Designing a nanobody against a Cellvibrionales ArsR family regulator

This site on an ArsR family transcriptional regulator from Cellvibrionales posed a problem of mixed chemistry. Leucines, an isoleucine and a tryptophan lay among glutamates, glutamines and an arginine, so a binder had to cover greasy surface without stranding the polar groups beside it. All structures and binding changes described here came from computer predictions, with no laboratory measurement.

Target sequence: MNSFSAIADPTRRRIMESLAQGPLSSGEIAGLFQISAPAVSQHLKTLREAGLVQVRIEAQWRIYELDREGVDKLVAWVSMLGSSEMAGCDYRKHY

Starting nanobody: DVQLQASGGGSVQAGGSLRLSCVASQNISSFITIGWYRQVPGSQRERVALILKGKTDYAGSVEGRFTISRDNAKNSIYLQMNNLKPEDSAVYYCRALLPLIYWGQGTQVTVSS

Numbering runs sequentially along each chain. Mutated positions are always the nanobody's, and the residues they touch are the target's. Each mutant was built from and compared with the baseline, the best design up to that point.

The first mutant changed leucine 52 to tyrosine and aspartate 57 to threonine in CDR2, and proline 99 to aspartate in CDR3. Leu52 had rested on the target's Gly27, Asp57 had hydrogen-bonded to and lain against Gln60 and Trp61, and Pro99 had grazed Gln21 and Leu32. Computed binding went down sharply, and no reliable pose emerged. Crowding near Gly27 or loss of the aspartate's bonds could have been responsible.

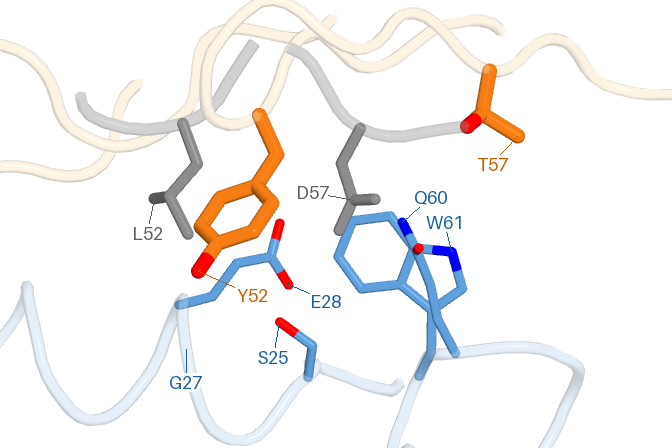
Leucine 52 to tyrosine and aspartate 57 to threonine near the target's Gly27, Gln60 and Trp61, with old side chains gray, new ones orange and target residues blue. Throughout, dashed lines are the polar contacts of just the one model drawn; the text counts only contacts that most of the models share.

Tyrosine 58 to phenylalanine came with arginine 95 to threonine and leucine 100 to tyrosine. Tyr58 had made a backbone hydrogen bond to Gln60, and Leu100 had brushed Gln21. Arg95, in CDR3, had formed a salt bridge with Glu28 and a hydrogen bond to the Pro23 backbone. The mutant ranked far lower and could not be placed with confidence. Position 95 was the natural suspect, since threonine has neither arginine's charge nor its reach.

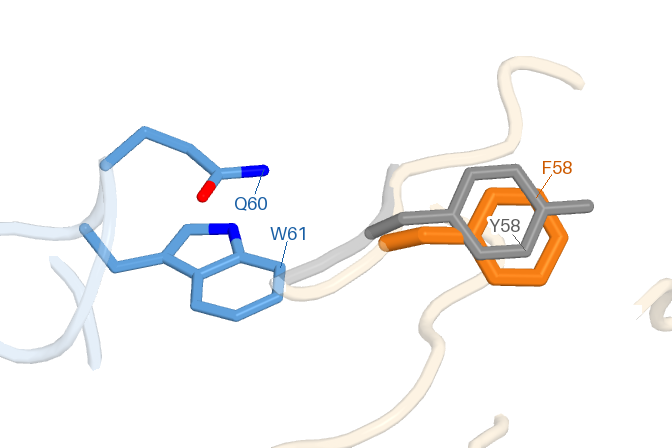
Tyrosine 58 to phenylalanine beside the target's Gln60 and Trp61.

Next came aspartate 57 to glycine, leucine 97 to isoleucine and leucine 100 to aspartate. Asp57 had held Gln60 and Trp61, Leu97 had nestled against Leu24, Glu28 and Leu32, and Leu100 had skimmed Gln21. The set was predicted to be very damaging, leaving the binding mode uncertain. Removing one side chain and reshaping another may have disturbed both ends of the interface.

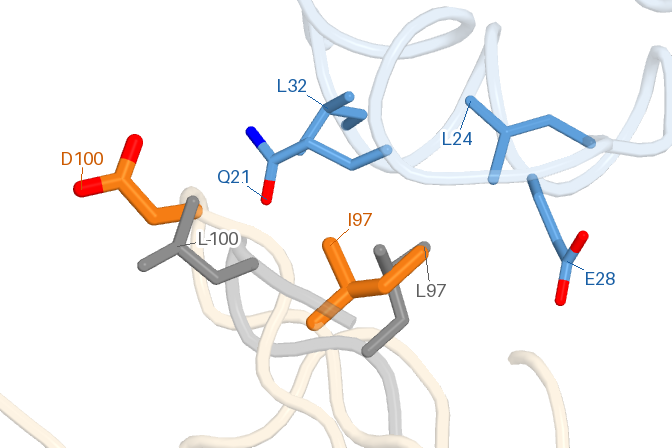
Leucine 97 to isoleucine and leucine 100 to aspartate with the target's Gln21, Leu24, Glu28 and Leu32.

Another mutant combined isoleucine 32 to proline in CDR1, aspartate 57 to serine and proline 99 to glycine. Ile32 had sat on Gly31, Asp57 on Gln60 and Trp61, and Pro99 at the fringe of Gln21 and Leu32. It was expected to be a much weaker binder and yielded no dependable complex. Adding one proline and removing another might have altered two loops, while serine lacked the aspartate's charge.

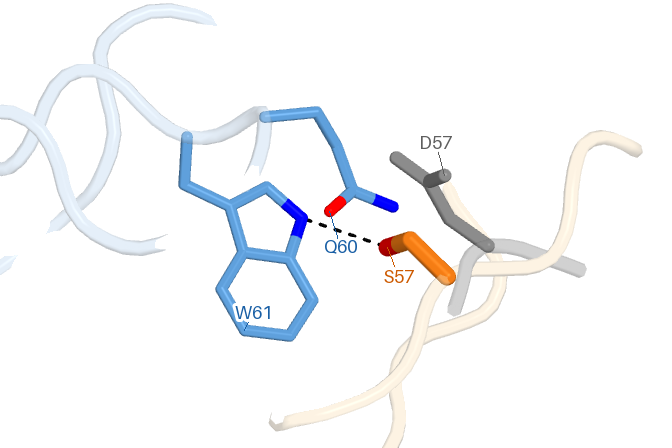
Aspartate 57 to serine next to the target's Gln60 and Trp61.

Tyrosine 58 to alanine was tried with leucine 97 to proline and isoleucine 101 to phenylalanine. Tyr58 had bonded to Gln60 through its backbone, and Leu97 had covered Leu24, Glu28 and Leu32. Ile101 had lain along Gln21, Gly22 and Leu24, with a backbone hydrogen bond to Gln21. Computed binding fell steeply, with no trustworthy pose. Both CDR3 residues covering the target's Leu24 had changed shape, which plausibly spoiled the fit.

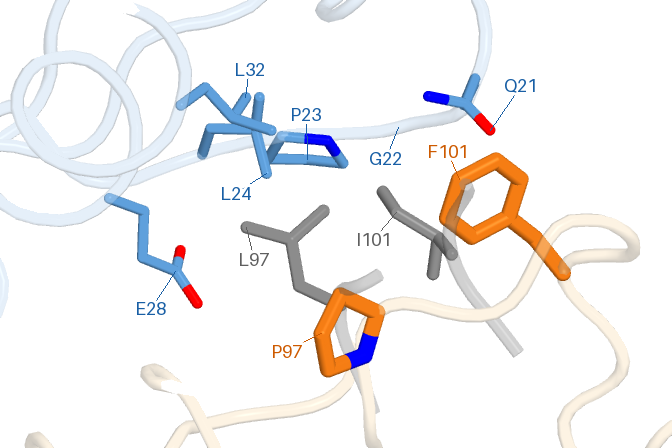
Isoleucine 101 to phenylalanine and leucine 97 to proline, overlaid on the baseline pose, around the target's Gln21, Gly22, Leu24 and Leu32.

Isoleucine 32 to valine was made alone, at the CDR1 residue resting on the target's Gly31. This mutant ranked higher and became the baseline. Val32 kept that contact and also reached the target's Leu32, although the nanobody's Asp57 no longer leaned on Gln60. A glycine leaves the helix backbone exposed, and the shorter side chain probably let the loop settle more snugly against it.

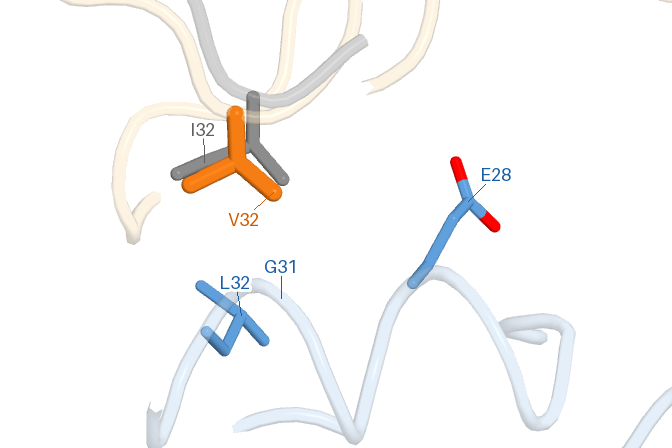
Isoleucine 32 to valine by the target's Glu28, Gly31 and Leu32.

Valine 32 to tryptophan, proline 99 to leucine and leucine 100 to asparagine followed. Val32 had touched Gly31 and Leu32, while in this baseline Pro99 had a backbone hydrogen bond to Gln21 and Leu100 lay against it. The combination was predicted to diminish binding greatly, and its placement was unreliable. An indole may have been too large for the valine's spot, though the CDR3 mutations could also have contributed.

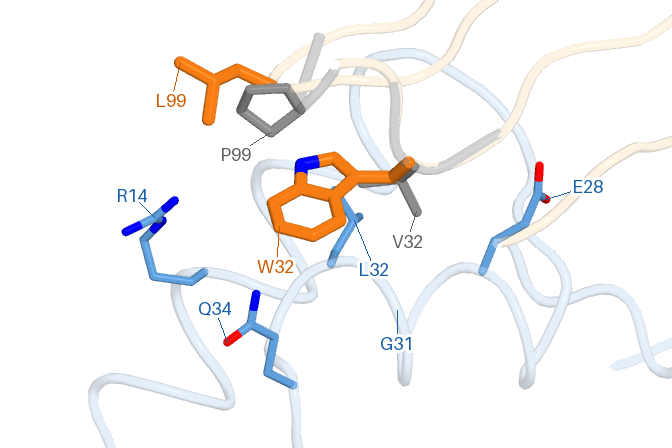
Valine 32 to tryptophan and proline 99 to leucine, overlaid on the baseline pose, near the target's Arg14, Gly31, Leu32 and Gln34.

Threonine 33 to serine removed a methyl group from a CDR1 residue in contact with Glu28. It was predicted to be tolerated, ranking about level, and was not kept. Ser33 hydrogen-bonded to Glu28 and stayed against it. Elsewhere, the nanobody's framework Arg47 lost its backbone bond to Glu58 and its contact with Ile63, and its Ala59 left Trp61. These changes may have offset one another.

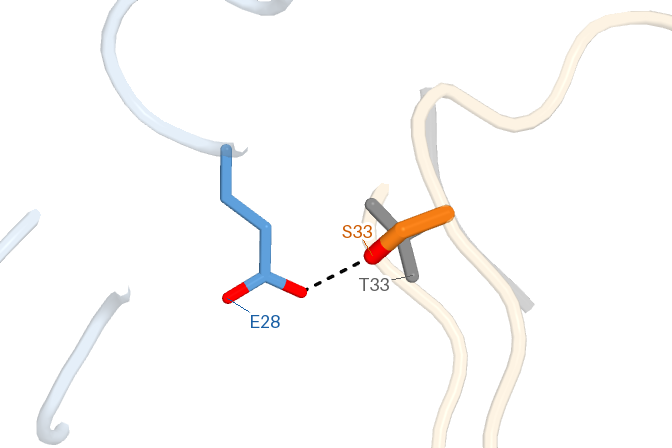
Threonine 33 to serine at the target's Glu28.

Leucine 97 to asparagine altered only the CDR3 residue lying on Leu24, Glu28 and Leu32. Computed binding dropped a long way, and no convincing pose remained. Asparagine is not much smaller than leucine, but its polar amide was presumably a poor partner for two target leucines.

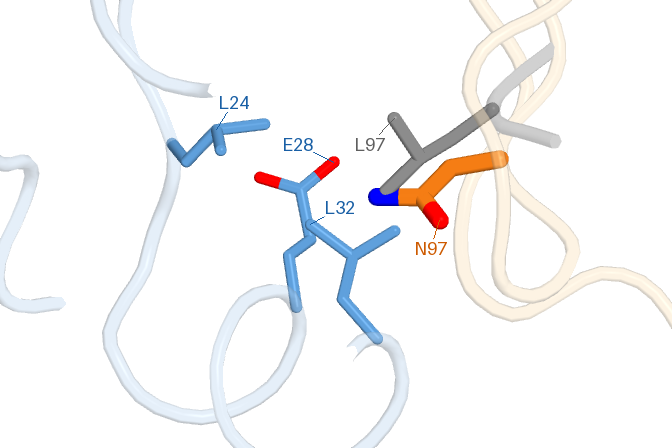
Leucine 97 to asparagine among the target's Leu24, Glu28 and Leu32.

Alanine 59 to isoleucine was combined with arginine 95 to lysine and proline 99 to isoleucine. Ala59 had touched Trp61, Arg95 had paired with Glu28, and the Pro99 backbone had bonded to Gln21. The mutant ranked much lower, without a well-defined complex. Keeping a positive charge at 95 was not sufficient here, perhaps because lysine lacks arginine's geometry or because either isoleucine fitted badly.

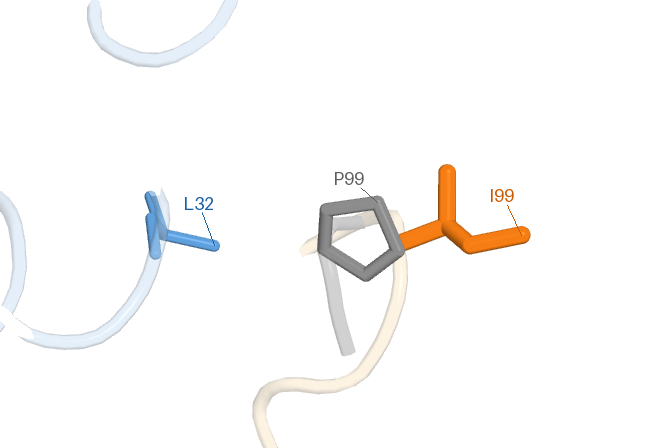
Proline 99 to isoleucine, overlaid on the baseline pose, near the target's Leu32.

Valine 32 to methionine, proline 99 to phenylalanine and isoleucine 101 to glutamine were made together. Val32 had covered Gly31 and Leu32, Pro99 and Ile101 had both bonded to Gln21 through their backbones, and Ile101 had also lain on Gln21, Gly22 and Leu24. A far weaker binder was expected, and its orientation was unresolved. Extra bulk at 32 and 99, or a polar group over the target's Leu24, could have explained this.

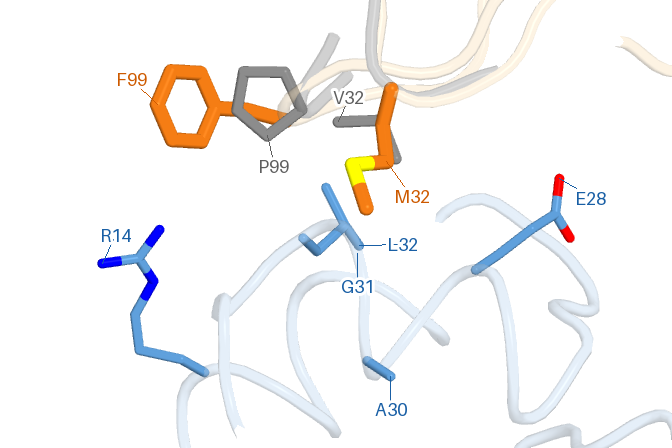
Valine 32 to methionine and proline 99 to phenylalanine, overlaid on the baseline pose, near the target's Arg14, Glu28, Gly31 and Leu32.

Threonine 33 to serine returned, with serine 29 to aspartate and leucine 100 to arginine. Thr33 had pressed on Glu28 and Leu100 on Gln21, while Ser29 in CDR1 had no lasting contact. The trio was predicted to boost binding, and all three entered the baseline. Ser33 hydrogen-bonded to Glu28, Arg100 only grazed Gln21, and Asp29 stayed clear of the target. The nanobody's Asp57 lost its hydrogen bond to Trp61, and its Arg47 and Ala59 drew away from Ile63 and Trp61, respectively. Since Ser33 alone had been neutral, the new charges probably contributed, but the contacts did not show how.

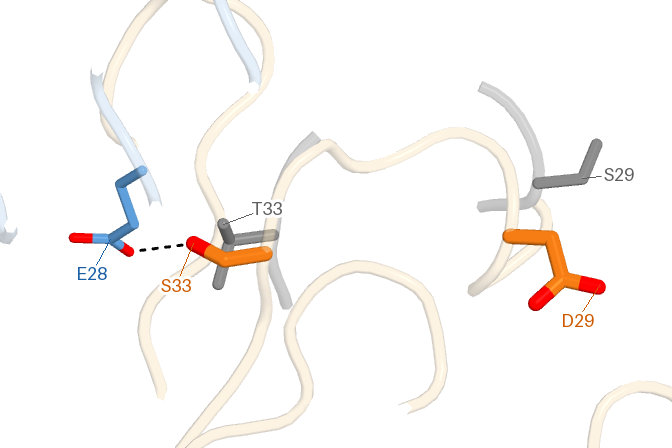
Threonine 33 to serine and serine 29 to aspartate, with the target's Glu28.

Leucine 97 to isoleucine was then tested by itself, again at the residue spanning Leu24, Glu28 and Leu32. It ranked far lower. Ile97 kept Glu28 and Leu32 but lost Leu24. The nanobody's Ser33 no longer pressed on Glu28 and its Pro99 lost the bond to Gln21, although the contacts with Ile63 and Trp61 that had just been lost returned. Hydrophobicity alone was evidently not enough, and branching closer to the backbone seemed to leave the target's Leu24 out of reach.

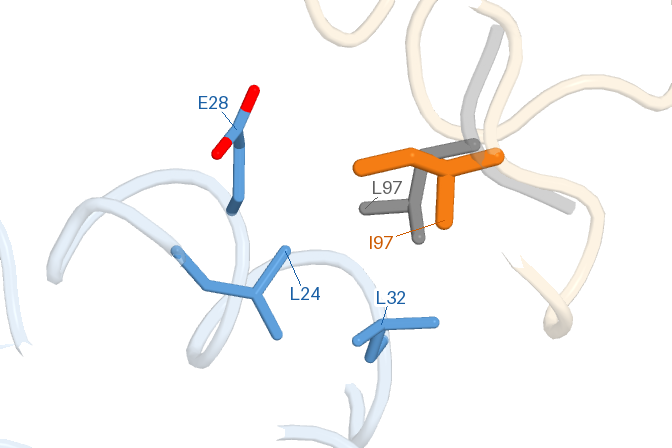
Leucine 97 to isoleucine against the target's Leu24, Glu28 and Leu32.

Aspartate 29 to serine accompanied leucine 52 to valine and aspartate 57 to tyrosine. Asp29 had no steady partner, Leu52 had lain on Gly27 and Glu28, and Asp57 had touched Gln60 and Trp61, hydrogen-bonding to the former. Computed binding went down heavily. Ser29 remained free, Val52 touched only Glu28, and Tyr57 only Trp61. The nanobody's Ile101 also came off Gly22 and Leu24, suggesting that the whole binder had shifted, possibly to accommodate the tyrosine.

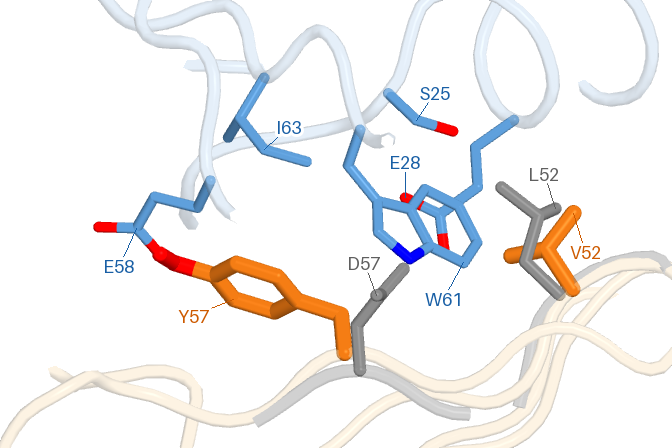
Aspartate 57 to tyrosine and leucine 52 to valine, with the baseline nanobody overlaid on the mutant's pose, near the target's Glu28, Glu58, Trp61 and Ile63.

Leucine 52 to valine was also tried with leucine 98 to tyrosine and proline 99 to glutamate. Leu52 had covered Gly27 and Glu28, Leu98 in CDR3 had no regular contact, and the Pro99 backbone had bonded to Gln21. This set was predicted to be advantageous and was carried forward. Val52 retained both contacts, while Tyr98 and Glu99 brushed the target's Leu32. The nanobody's Val32 gained Glu28, and its Arg47 traded a salt bridge with Glu28 for a hydrogen bond to the Pro23 backbone, also coming near the like-charged Arg56. A slight reseating may have helped, but no single mutation could be credited. Val52 was at least acceptable in this company, which pointed to positions 57 or 29 in the preceding mutant.

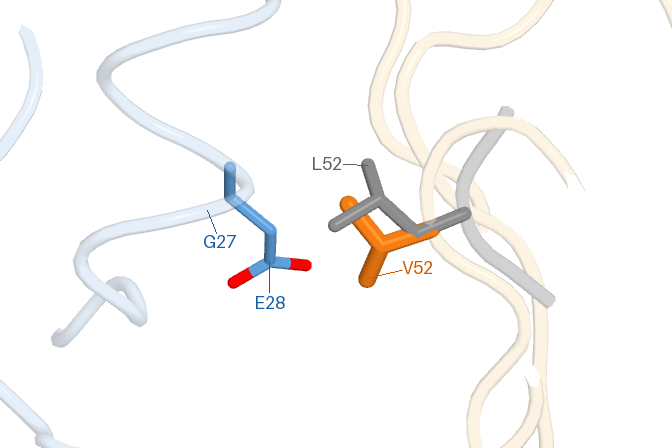
Leucine 52 to valine over the target's Gly27 and Glu28.

Valine 32 to leucine, aspartate 57 to serine and arginine 100 to aspartate came next. Val32 had contacted Glu28, Gly31 and Leu32, Asp57 had rested on Gln60 and Trp61, and Arg100 had skimmed Gln21. The mutant ranked well below the baseline and lacked a credible pose. Leucine may have crowded the helix, though the lost carboxylate and the charge reversal were also candidates.

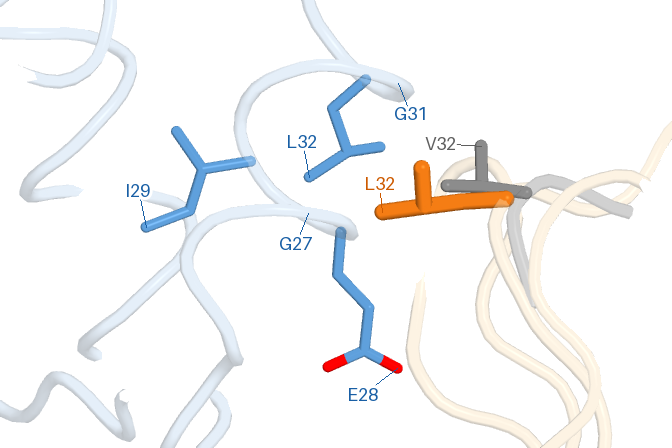
Valine 32 to leucine, overlaid on the baseline pose, by the target's Glu28, Gly31 and Leu32.

A further mutant carried valine 52 to glutamate, aspartate 57 to asparagine and leucine 97 to aspartate. Val52 had touched Gly27 and Glu28, Asp57 had met Gln60 and Trp61, and Leu97 had spanned Leu24, Glu28 and Leu32. The mutations were predicted to be severely damaging, and the docking became uncertain. Two new carboxylates beside the target's Glu28 probably repelled it, and one also displaced a hydrophobic contact.

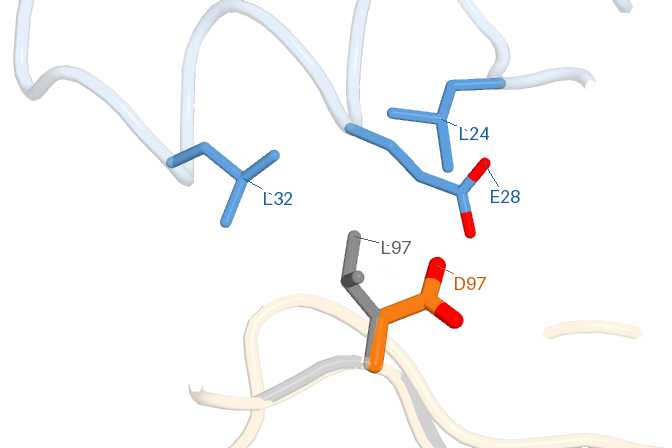
Leucine 97 to aspartate, overlaid on the baseline pose, among the target's Leu24, Glu28 and Leu32.

Leucine 50 to phenylalanine in CDR2 was joined by aspartate 57 to isoleucine and tyrosine 98 to lysine. Leu50 had leaned on Trp61, Asp57 on Gln60 and Trp61, and Tyr98 lightly on Leu32. This was expected to be a much weaker binder. Phe50 only grazed Glu28 and Trp61, whereas Ile57 and Lys98 kept their predecessors' contacts. Looser cover of the tryptophan or loss of the acid may have mattered, but the contacts hardly explained so large a fall.

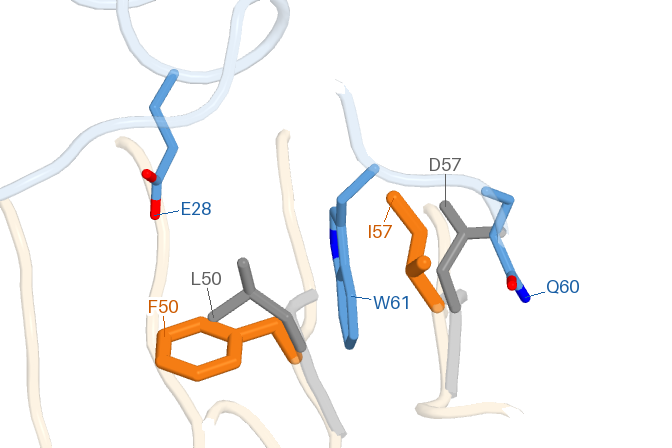
Aspartate 57 to isoleucine and leucine 50 to phenylalanine with the target's Glu28, Gln60 and Trp61.

Serine 33 to arginine replaced the small CDR1 residue that touched and hydrogen-bonded to Glu28. Computed binding plunged, and the nanobody had no reliable placement. Although arginine complemented the glutamate's charge, a space that suited serine and threonine was probably too tight for it.

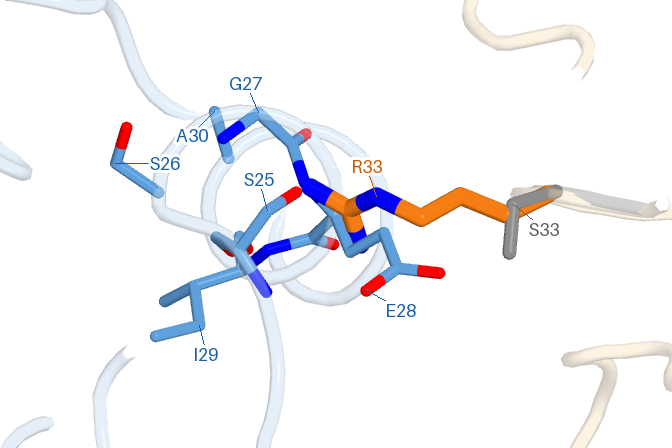
Serine 33 to arginine, overlaid on the baseline pose, near the target's Ser25, Gly27 and Glu28.

The best design was therefore the baseline carrying Asp29, Val32, Ser33, Val52, Tyr98, Glu99 and Arg100. It ranked far higher than the starting nanobody, and its interface was confidently predicted.

Final nanobody: DVQLQASGGGSVQAGGSLRLSCVASQNIDSFVSIGWYRQVPGSQRERVALIVKGKTDYAGSVEGRFTISRDNAKNSIYLQMNNLKPEDSAVYYCRALYERIYWGQGTQVTVSS

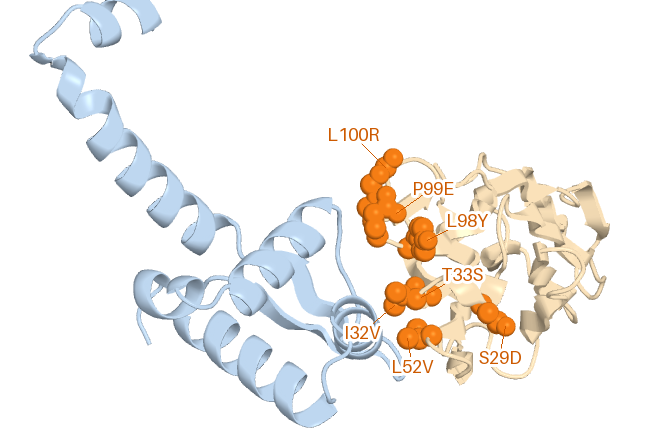
The final complex, with the target pale blue, the nanobody pale orange and side chains that differ from the start as orange spheres.

Overall, the predictions favored compact side chains against the target's helix: valine at nanobody position 32 over Gly31 and Leu32, and serine or threonine at 33 against Glu28, with valine acceptable at 52 over Gly27. They favored leucine specifically at 97, bridging the target's Leu24 and Leu32. The best design also kept Arg95 paired with the target's Glu28, Ile101 along Gln21, Gly22 and Leu24, and Arg47 paired with Glu58. Its Arg47, Leu50 and Asp57 surrounded the target's Trp61. Every mutant that replaced Asp57, Arg95 or Ile101 ranked far lower, though none changed them singly. Charged residues were accommodated at the peripheral positions 29, 99 and 100. The clearest things to avoid were arginine at 33 and asparagine or isoleucine at 97, with weaker evidence against bulk at 32 and new acids beside the target's Glu28.